Substitutions in a minibinder against ribose-5-phosphate isomerase

The target is ribose-5-phosphate isomerase from the Parcubacteria group.

Target sequence: MEKIIYLGADHNGWQLKNELQLWLRDEGYKVVDLGPKEFDKSDDYPDYGFKVATAVATNPTNGLGILLCGSGAGMAVAAGKVAGVRAALMHDPKVARSARQDDDINVLALGAGFVDLATAKEVIKAWLETDYLGEARHVRRLDKIRNYEQSHSQ

Starting binder: GSSRRVTFEEYFDLIRKVEPRVFRNPAKVLFQSFAKGEPSMDLETLIELLVEAYTEGQFKRYVEEFAEALPEDKEEAEELAEEILEEYKRQQ

All structures and binding changes here are computed, and none is confirmed by measurement.

Variant 1. The binder takes F23Y and E52D. Loop residue F23 lies against target A83, G84, R146, E149 and Q150, while E52 only grazes target I4, K30, V32 and L34. Under these substitutions, predicted affinity moves sharply downward. Y23 hydrogen-bonds to target E149 but leaves G84 and R146. The added hydroxyl may displace the ring, though D52 could also contribute.

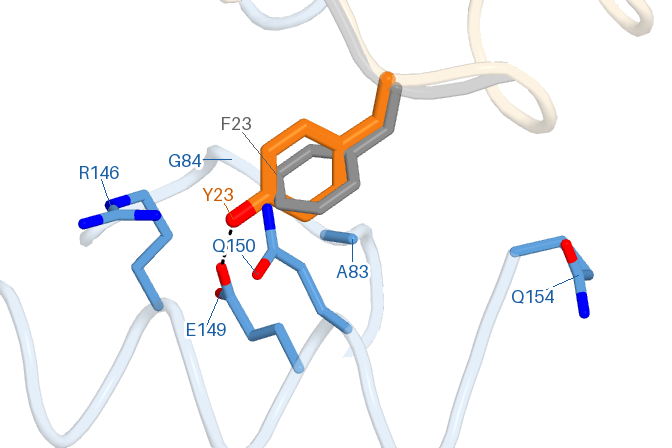
F23Y near target A83, R146 and E149, with the old side chain gray, the new one orange and target residues blue. Throughout, dashed lines are the polar contacts of just the one model drawn; the text goes by what most predictions agree on, which may be fewer bonds.

Variant 2. F23Y is paired with P26V, in helix 2, where proline touches target A57 and V82. The pair leaves the design a much weaker predicted binder than the start. Y23 again bonds to target E149, and V26 meets target T54, A57 and T58. Tyrosine is the shared suspect, but is never tested alone.

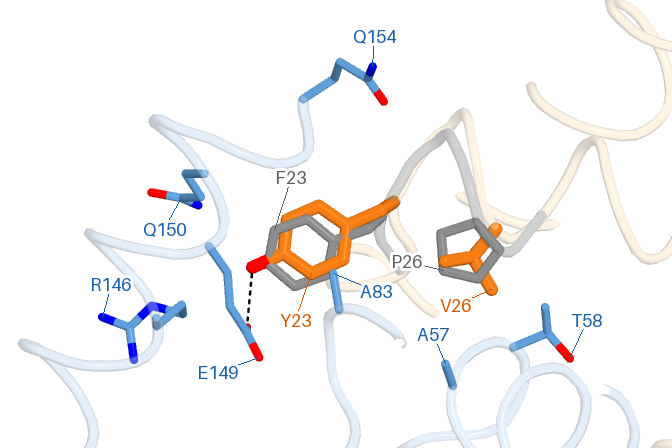
F23Y and P26V near target A57, T58, A83 and E149.

Variant 3. The substitutions are A27F, T55H, E56Q and Q58L. Binder T55 hydrogen-bonds to target E2, and Q58 to target N59 and N62; A27 and E56 are peripheral. Following these changes, the modelled complex is far less stable, with no reliable placement of the binder. Leucine cannot make the glutamine's bonds, which is one possible cause.

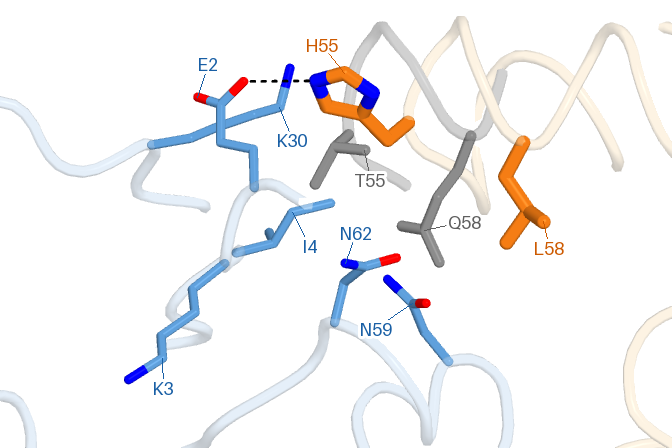
T55H and Q58L near target E2, I4, N59 and N62.

Variant 4. F23Q replaces the ring beside target A83 and E149, and L30M replaces a helix 2 leucine resting on target T58. Introducing both raises predicted affinity, and this becomes the current lead. Q23 hydrogen-bonds to target E149, and M30 reaches target T54 and A55. Flexible methionine may fit this helix face better. The E149 bond alone is an unlikely explanation, since Y23 makes it too.

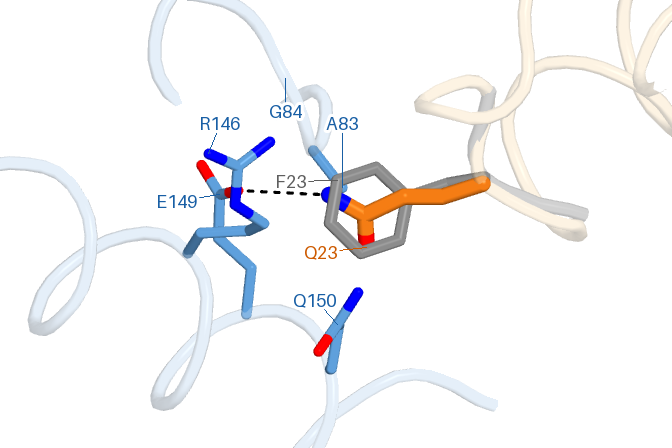
F23Q near target A83, R146, E149 and Q150.

Variant 5. V29A shortens a side chain touching target T54, and Q58M replaces the amide bonded to target N59 and N62. Under this pair, computed affinity falls below the current lead's. A29 and M58 keep only faint contacts, and binder E19 loosens from target T61. Both lost packing and lost hydrogen bonds plausibly matter.

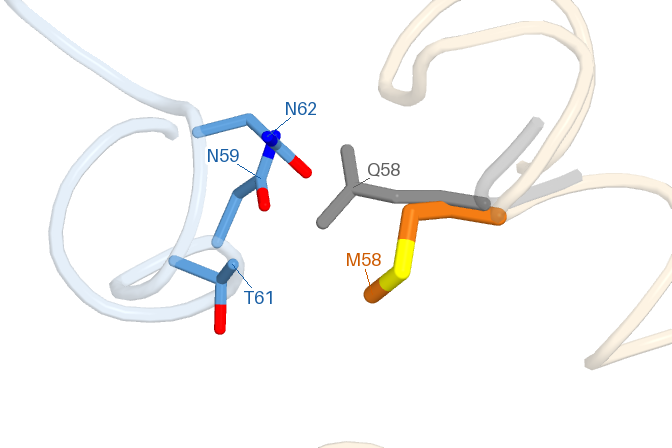
Q58M near target N59, T61 and N62.

Variant 6. E19R comes with A53K. Binder E19 lies against target P60 and hydrogen-bonds to T61, while A53 bonds through its backbone to target Y6. These substitutions leave a far weaker predicted binder, with no dependable bound structure. Long, positive side chains may fit poorly at either site.

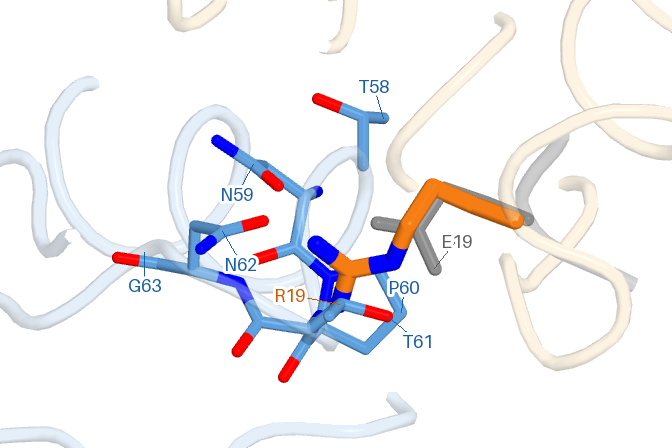
E19R near target P60 and T61, overlaid on the earlier design's pose.

Variant 7. This variant combines E19A, R21S, E52R and Q58N. Binder E19 and R21 engage target P60 and T61, E52 skims target V32, and Q58 bonds to target N59 and N62. Following the changes, the complex is predicted to be much less stable, and its geometry is uncertain. Shortening several hydrogen-bonding side chains together may leave that target loop poorly held.

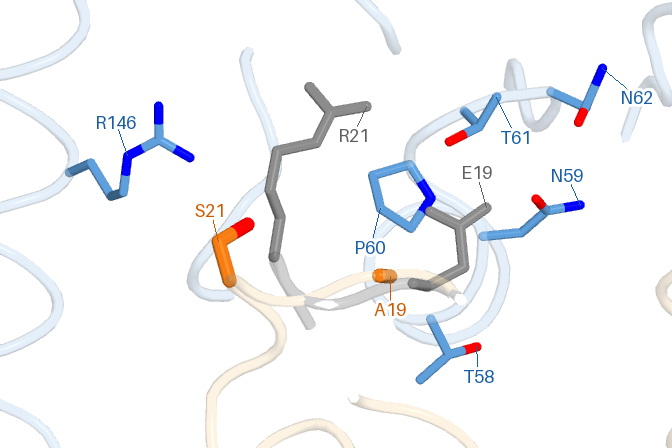
E19A and R21S near target P60, T61 and R146, overlaid on the earlier design's pose.

Variant 8. The substitutions are E19Q, P26A, A53F and L70Y. Binder E19 bonds to target T61, P26 touches target A57, V82 and A83, A53 bonds to target Y6, and L70 has no stable contact. Introducing this set raises predicted affinity, and it carries forward as the current lead. Q19 adds a hydrogen bond to target N59, while F53 keeps the backbone bond and nestles against target Y6, L34 and A55. A26 makes little contact, and binder Q23 loses its bond to target E149. The amide's ability to both donate and accept bonds and the ring's hydrophobic packing are plausible gains, but neither is isolated.

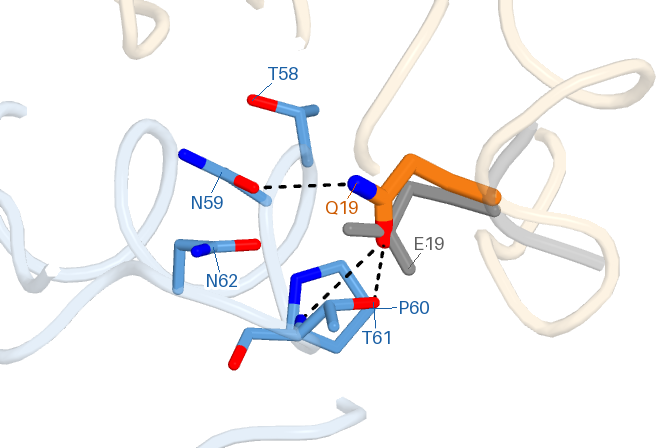
E19Q near target N59, P60 and T61.

Variant 9. Y54Q is paired with Q58H. Binder Y54 covers target T58 and N59 and hydrogen-bonds to K30 and T58; Q58 bonds to target N59 and N62. Under these substitutions, modelled affinity moves steeply downward. Q54 bonds only to target N59, H58 shifts to target I4, and binder V51 and E52 lose their backbone bonds to target K30. The original pair probably helps hold this segment in place.

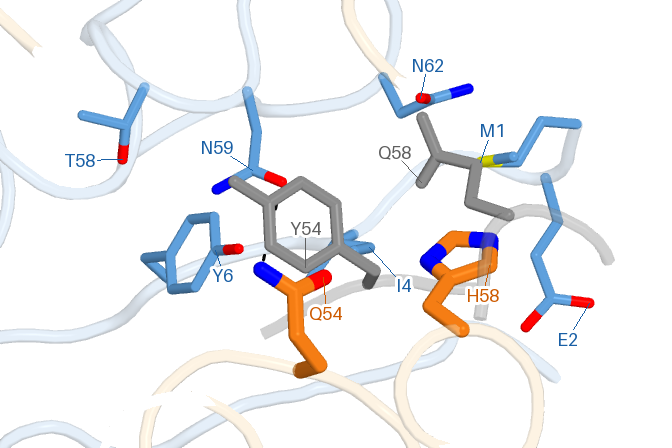
Y54Q and Q58H near target I4, T58, N59 and N62.

Variant 10. V22A trims a loop residue touching target T58 and P60, and S33E changes one without lasting target contact. The pair leaves a binder predicted to be about as good, and the current lead stays. A22 retains target T58, while binder Q23 gains a backbone bond to target A57, perhaps offsetting the lost packing.

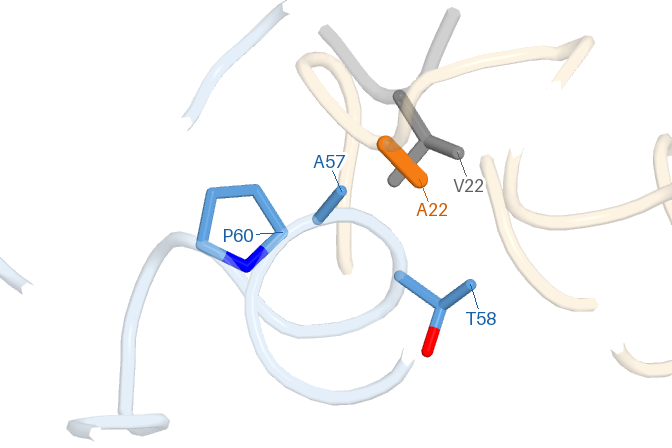
V22A near target A57, T58 and P60.

Variant 11. The binder takes I15H, R21N, V22F and F53T. I15 grazes target T58, R21 sits near the like charge of target R146, V22 touches target T58 and P60, and F53 covers target Y6, L34 and A55. Following these substitutions, the computed complex is far less stable. H15 bonds to target T58, but F22 makes little contact and T53 moves to target T58 and N59. Losing the backbone bond to target Y6 may be an important cost.

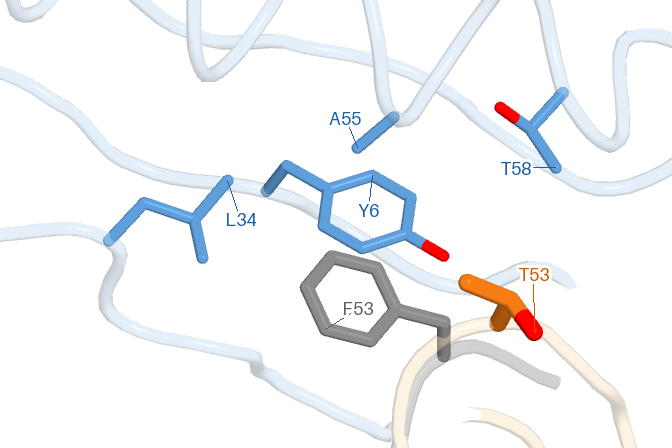
F53T near target Y6, L34, A55 and T58.

Variant 12. Q19S, R21G, F53L and Q92H come together. Binder Q19 bonds to target N59 and T61, R21 neighbors target R146, F53 rests on target Y6, L34 and A55, and terminal Q92 bonds to target R25. Introducing them keeps predicted affinity about level, and the current lead is retained. S19 preserves the hydrogen bonds and L53 the backbone bond, though the ring's packing and the bond to target R25 disappear. Those lost contacts may be dispensable, or offset by relieved charge repulsion and new backbone bonds from binder P20 and Q23.

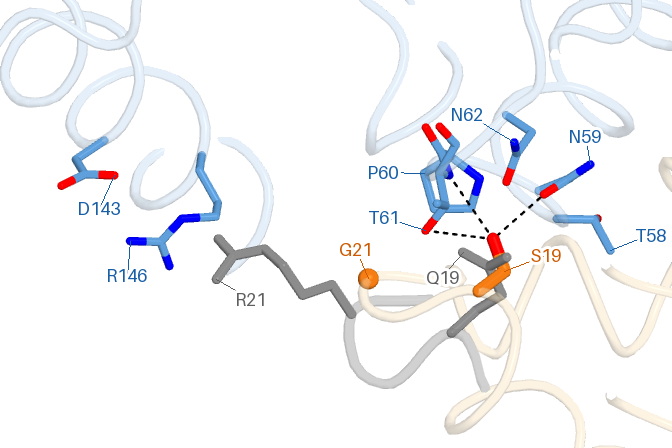
Q19S and R21G near target N59, T61 and R146.

Variant 13. Q19G removes the side chain bonded to target N59 and T61, and M30R replaces the methionine against target T54 and A55. Under this pair, predicted affinity drops sharply. Both new residues make only glancing contact. Glycine lacks the polar group that serine supplies, and arginine brings positive charge near target K51, so either could be responsible.

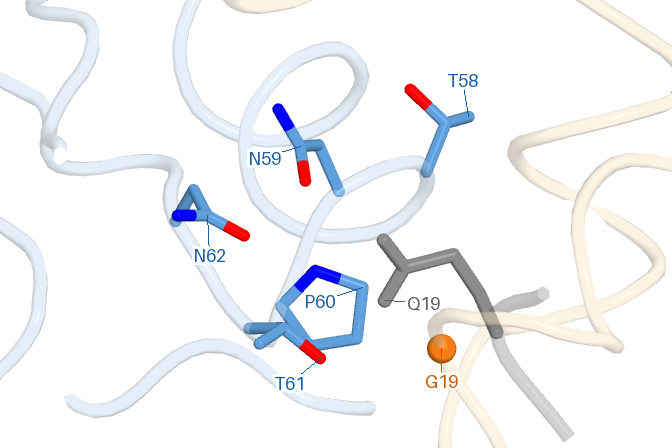
Q19G near target N59, P60 and T61.

Variant 14. The substitutions are Q23N, E52S, T55S and Q92P. Binder Q23 is marginal, E52 engages target K30 and V32, T55 touches target E2, I4 and N62, and Q92 bonds to target R25. The set leaves a weaker predicted binder. S52 keeps its backbone bond and S55 bonds to target E2, but contacts with target V32, N62 and R25 go. Small losses may add up.

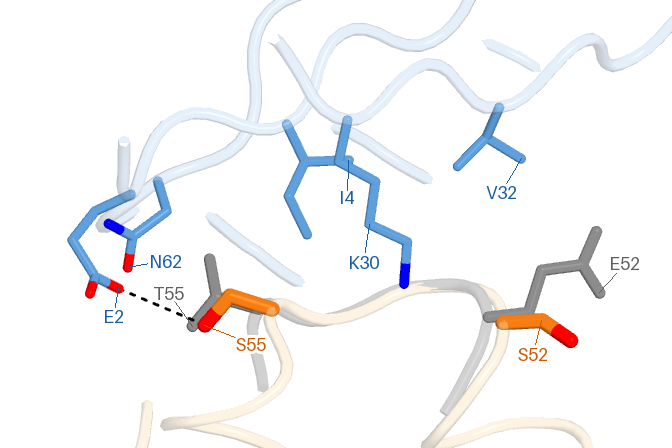
T55S and E52S near target E2, I4, K30 and V32.

Variant 15. A26L, A27G, V51A and Q92E are combined. Binder A26 and A27 brush target T58, V51 bonds through its backbone to target K30, and Q92 bonds to target R25. Following these changes, the modelled complex is less stable. L26 reaches target V82 and A51 keeps its bond, but E92 leaves target R25 and binder Q19 loses its bond to the target T61 backbone. The contacts single out no cause; glycine may also loosen helix 2.

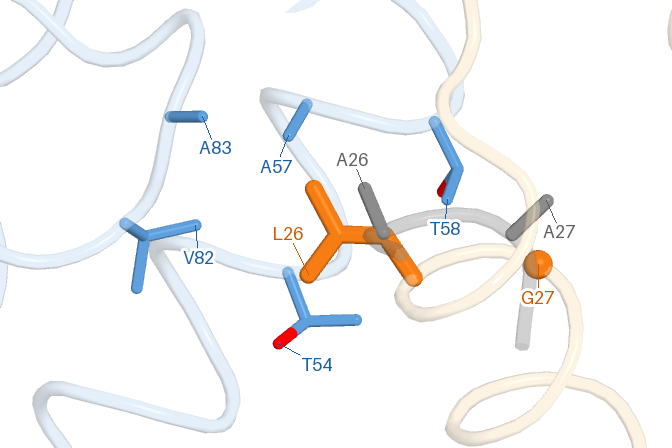
A26L and A27G near target T54, A57, T58 and V82.

Variant 16. The binder takes V22L, V51N, F53D and Q58V. V22 touches target T58 and P60, V51 bonds to target K30, F53 covers target Y6, L34 and A55, and Q58 bonds to target N59 and N62. Introducing these substitutions greatly lowers predicted affinity, and no trustworthy complex emerges. Aspartate probably suits the hydrophobic patch poorly, and valine cannot replace the glutamine's bonds.

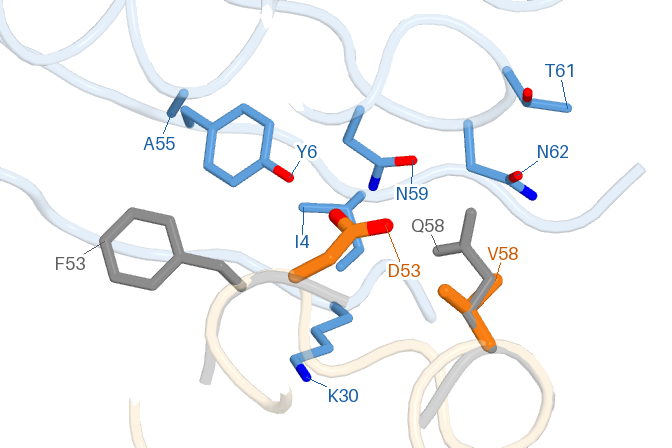
F53D and Q58V near target Y6, A55, N59 and N62, overlaid on the earlier design's pose.

The best design is variant 8, carrying E19Q, F23Q, P26A, L30M, A53F and L70Y. Its interface is modelled with confidence, and it is predicted to bind far better than the start.

Final binder: GSSRRVTFEEYFDLIRKVQPRVQRNAAKVMFQSFAKGEPSMDLETLIELLVEFYTEGQFKRYVEEFAEAYPEDKEEAEELAEEILEEYKRQQ

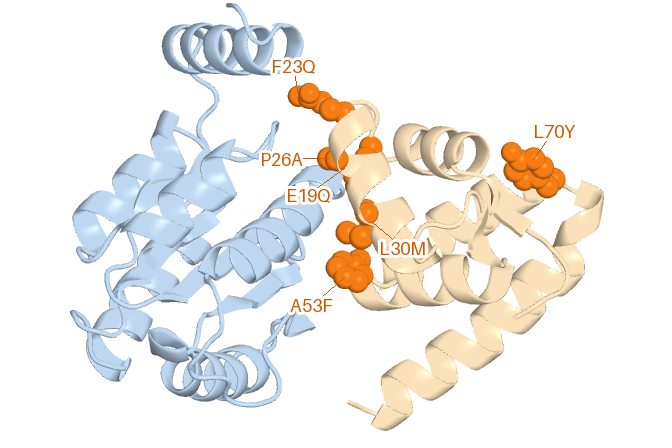
The final complex, with the target pale blue, the binder pale orange and side chains that differ from the start as orange spheres.

The predictions favor polar contacts along the target loop from N59 to N62. Binder position 19 suits a neutral hydrogen-bonding side chain such as glutamine or serine. Position 58 appears to need glutamine, since every variant replacing it fares worse, although always alongside other substitutions.

They also favor backbone bonds from binder positions 51 to 54 to target K30 and Y6, with phenylalanine or leucine at 53, tyrosine at 54 and threonine at 55. Nonpolar V29 and M30 cover target T54 and A55, and binder position 22 accepts valine or alanine.

Choices to avoid, inferred from combined substitutions, are tyrosine at binder position 23, glycine, alanine or arginine at 19, arginine at 30, and polar or charged side chains at 53.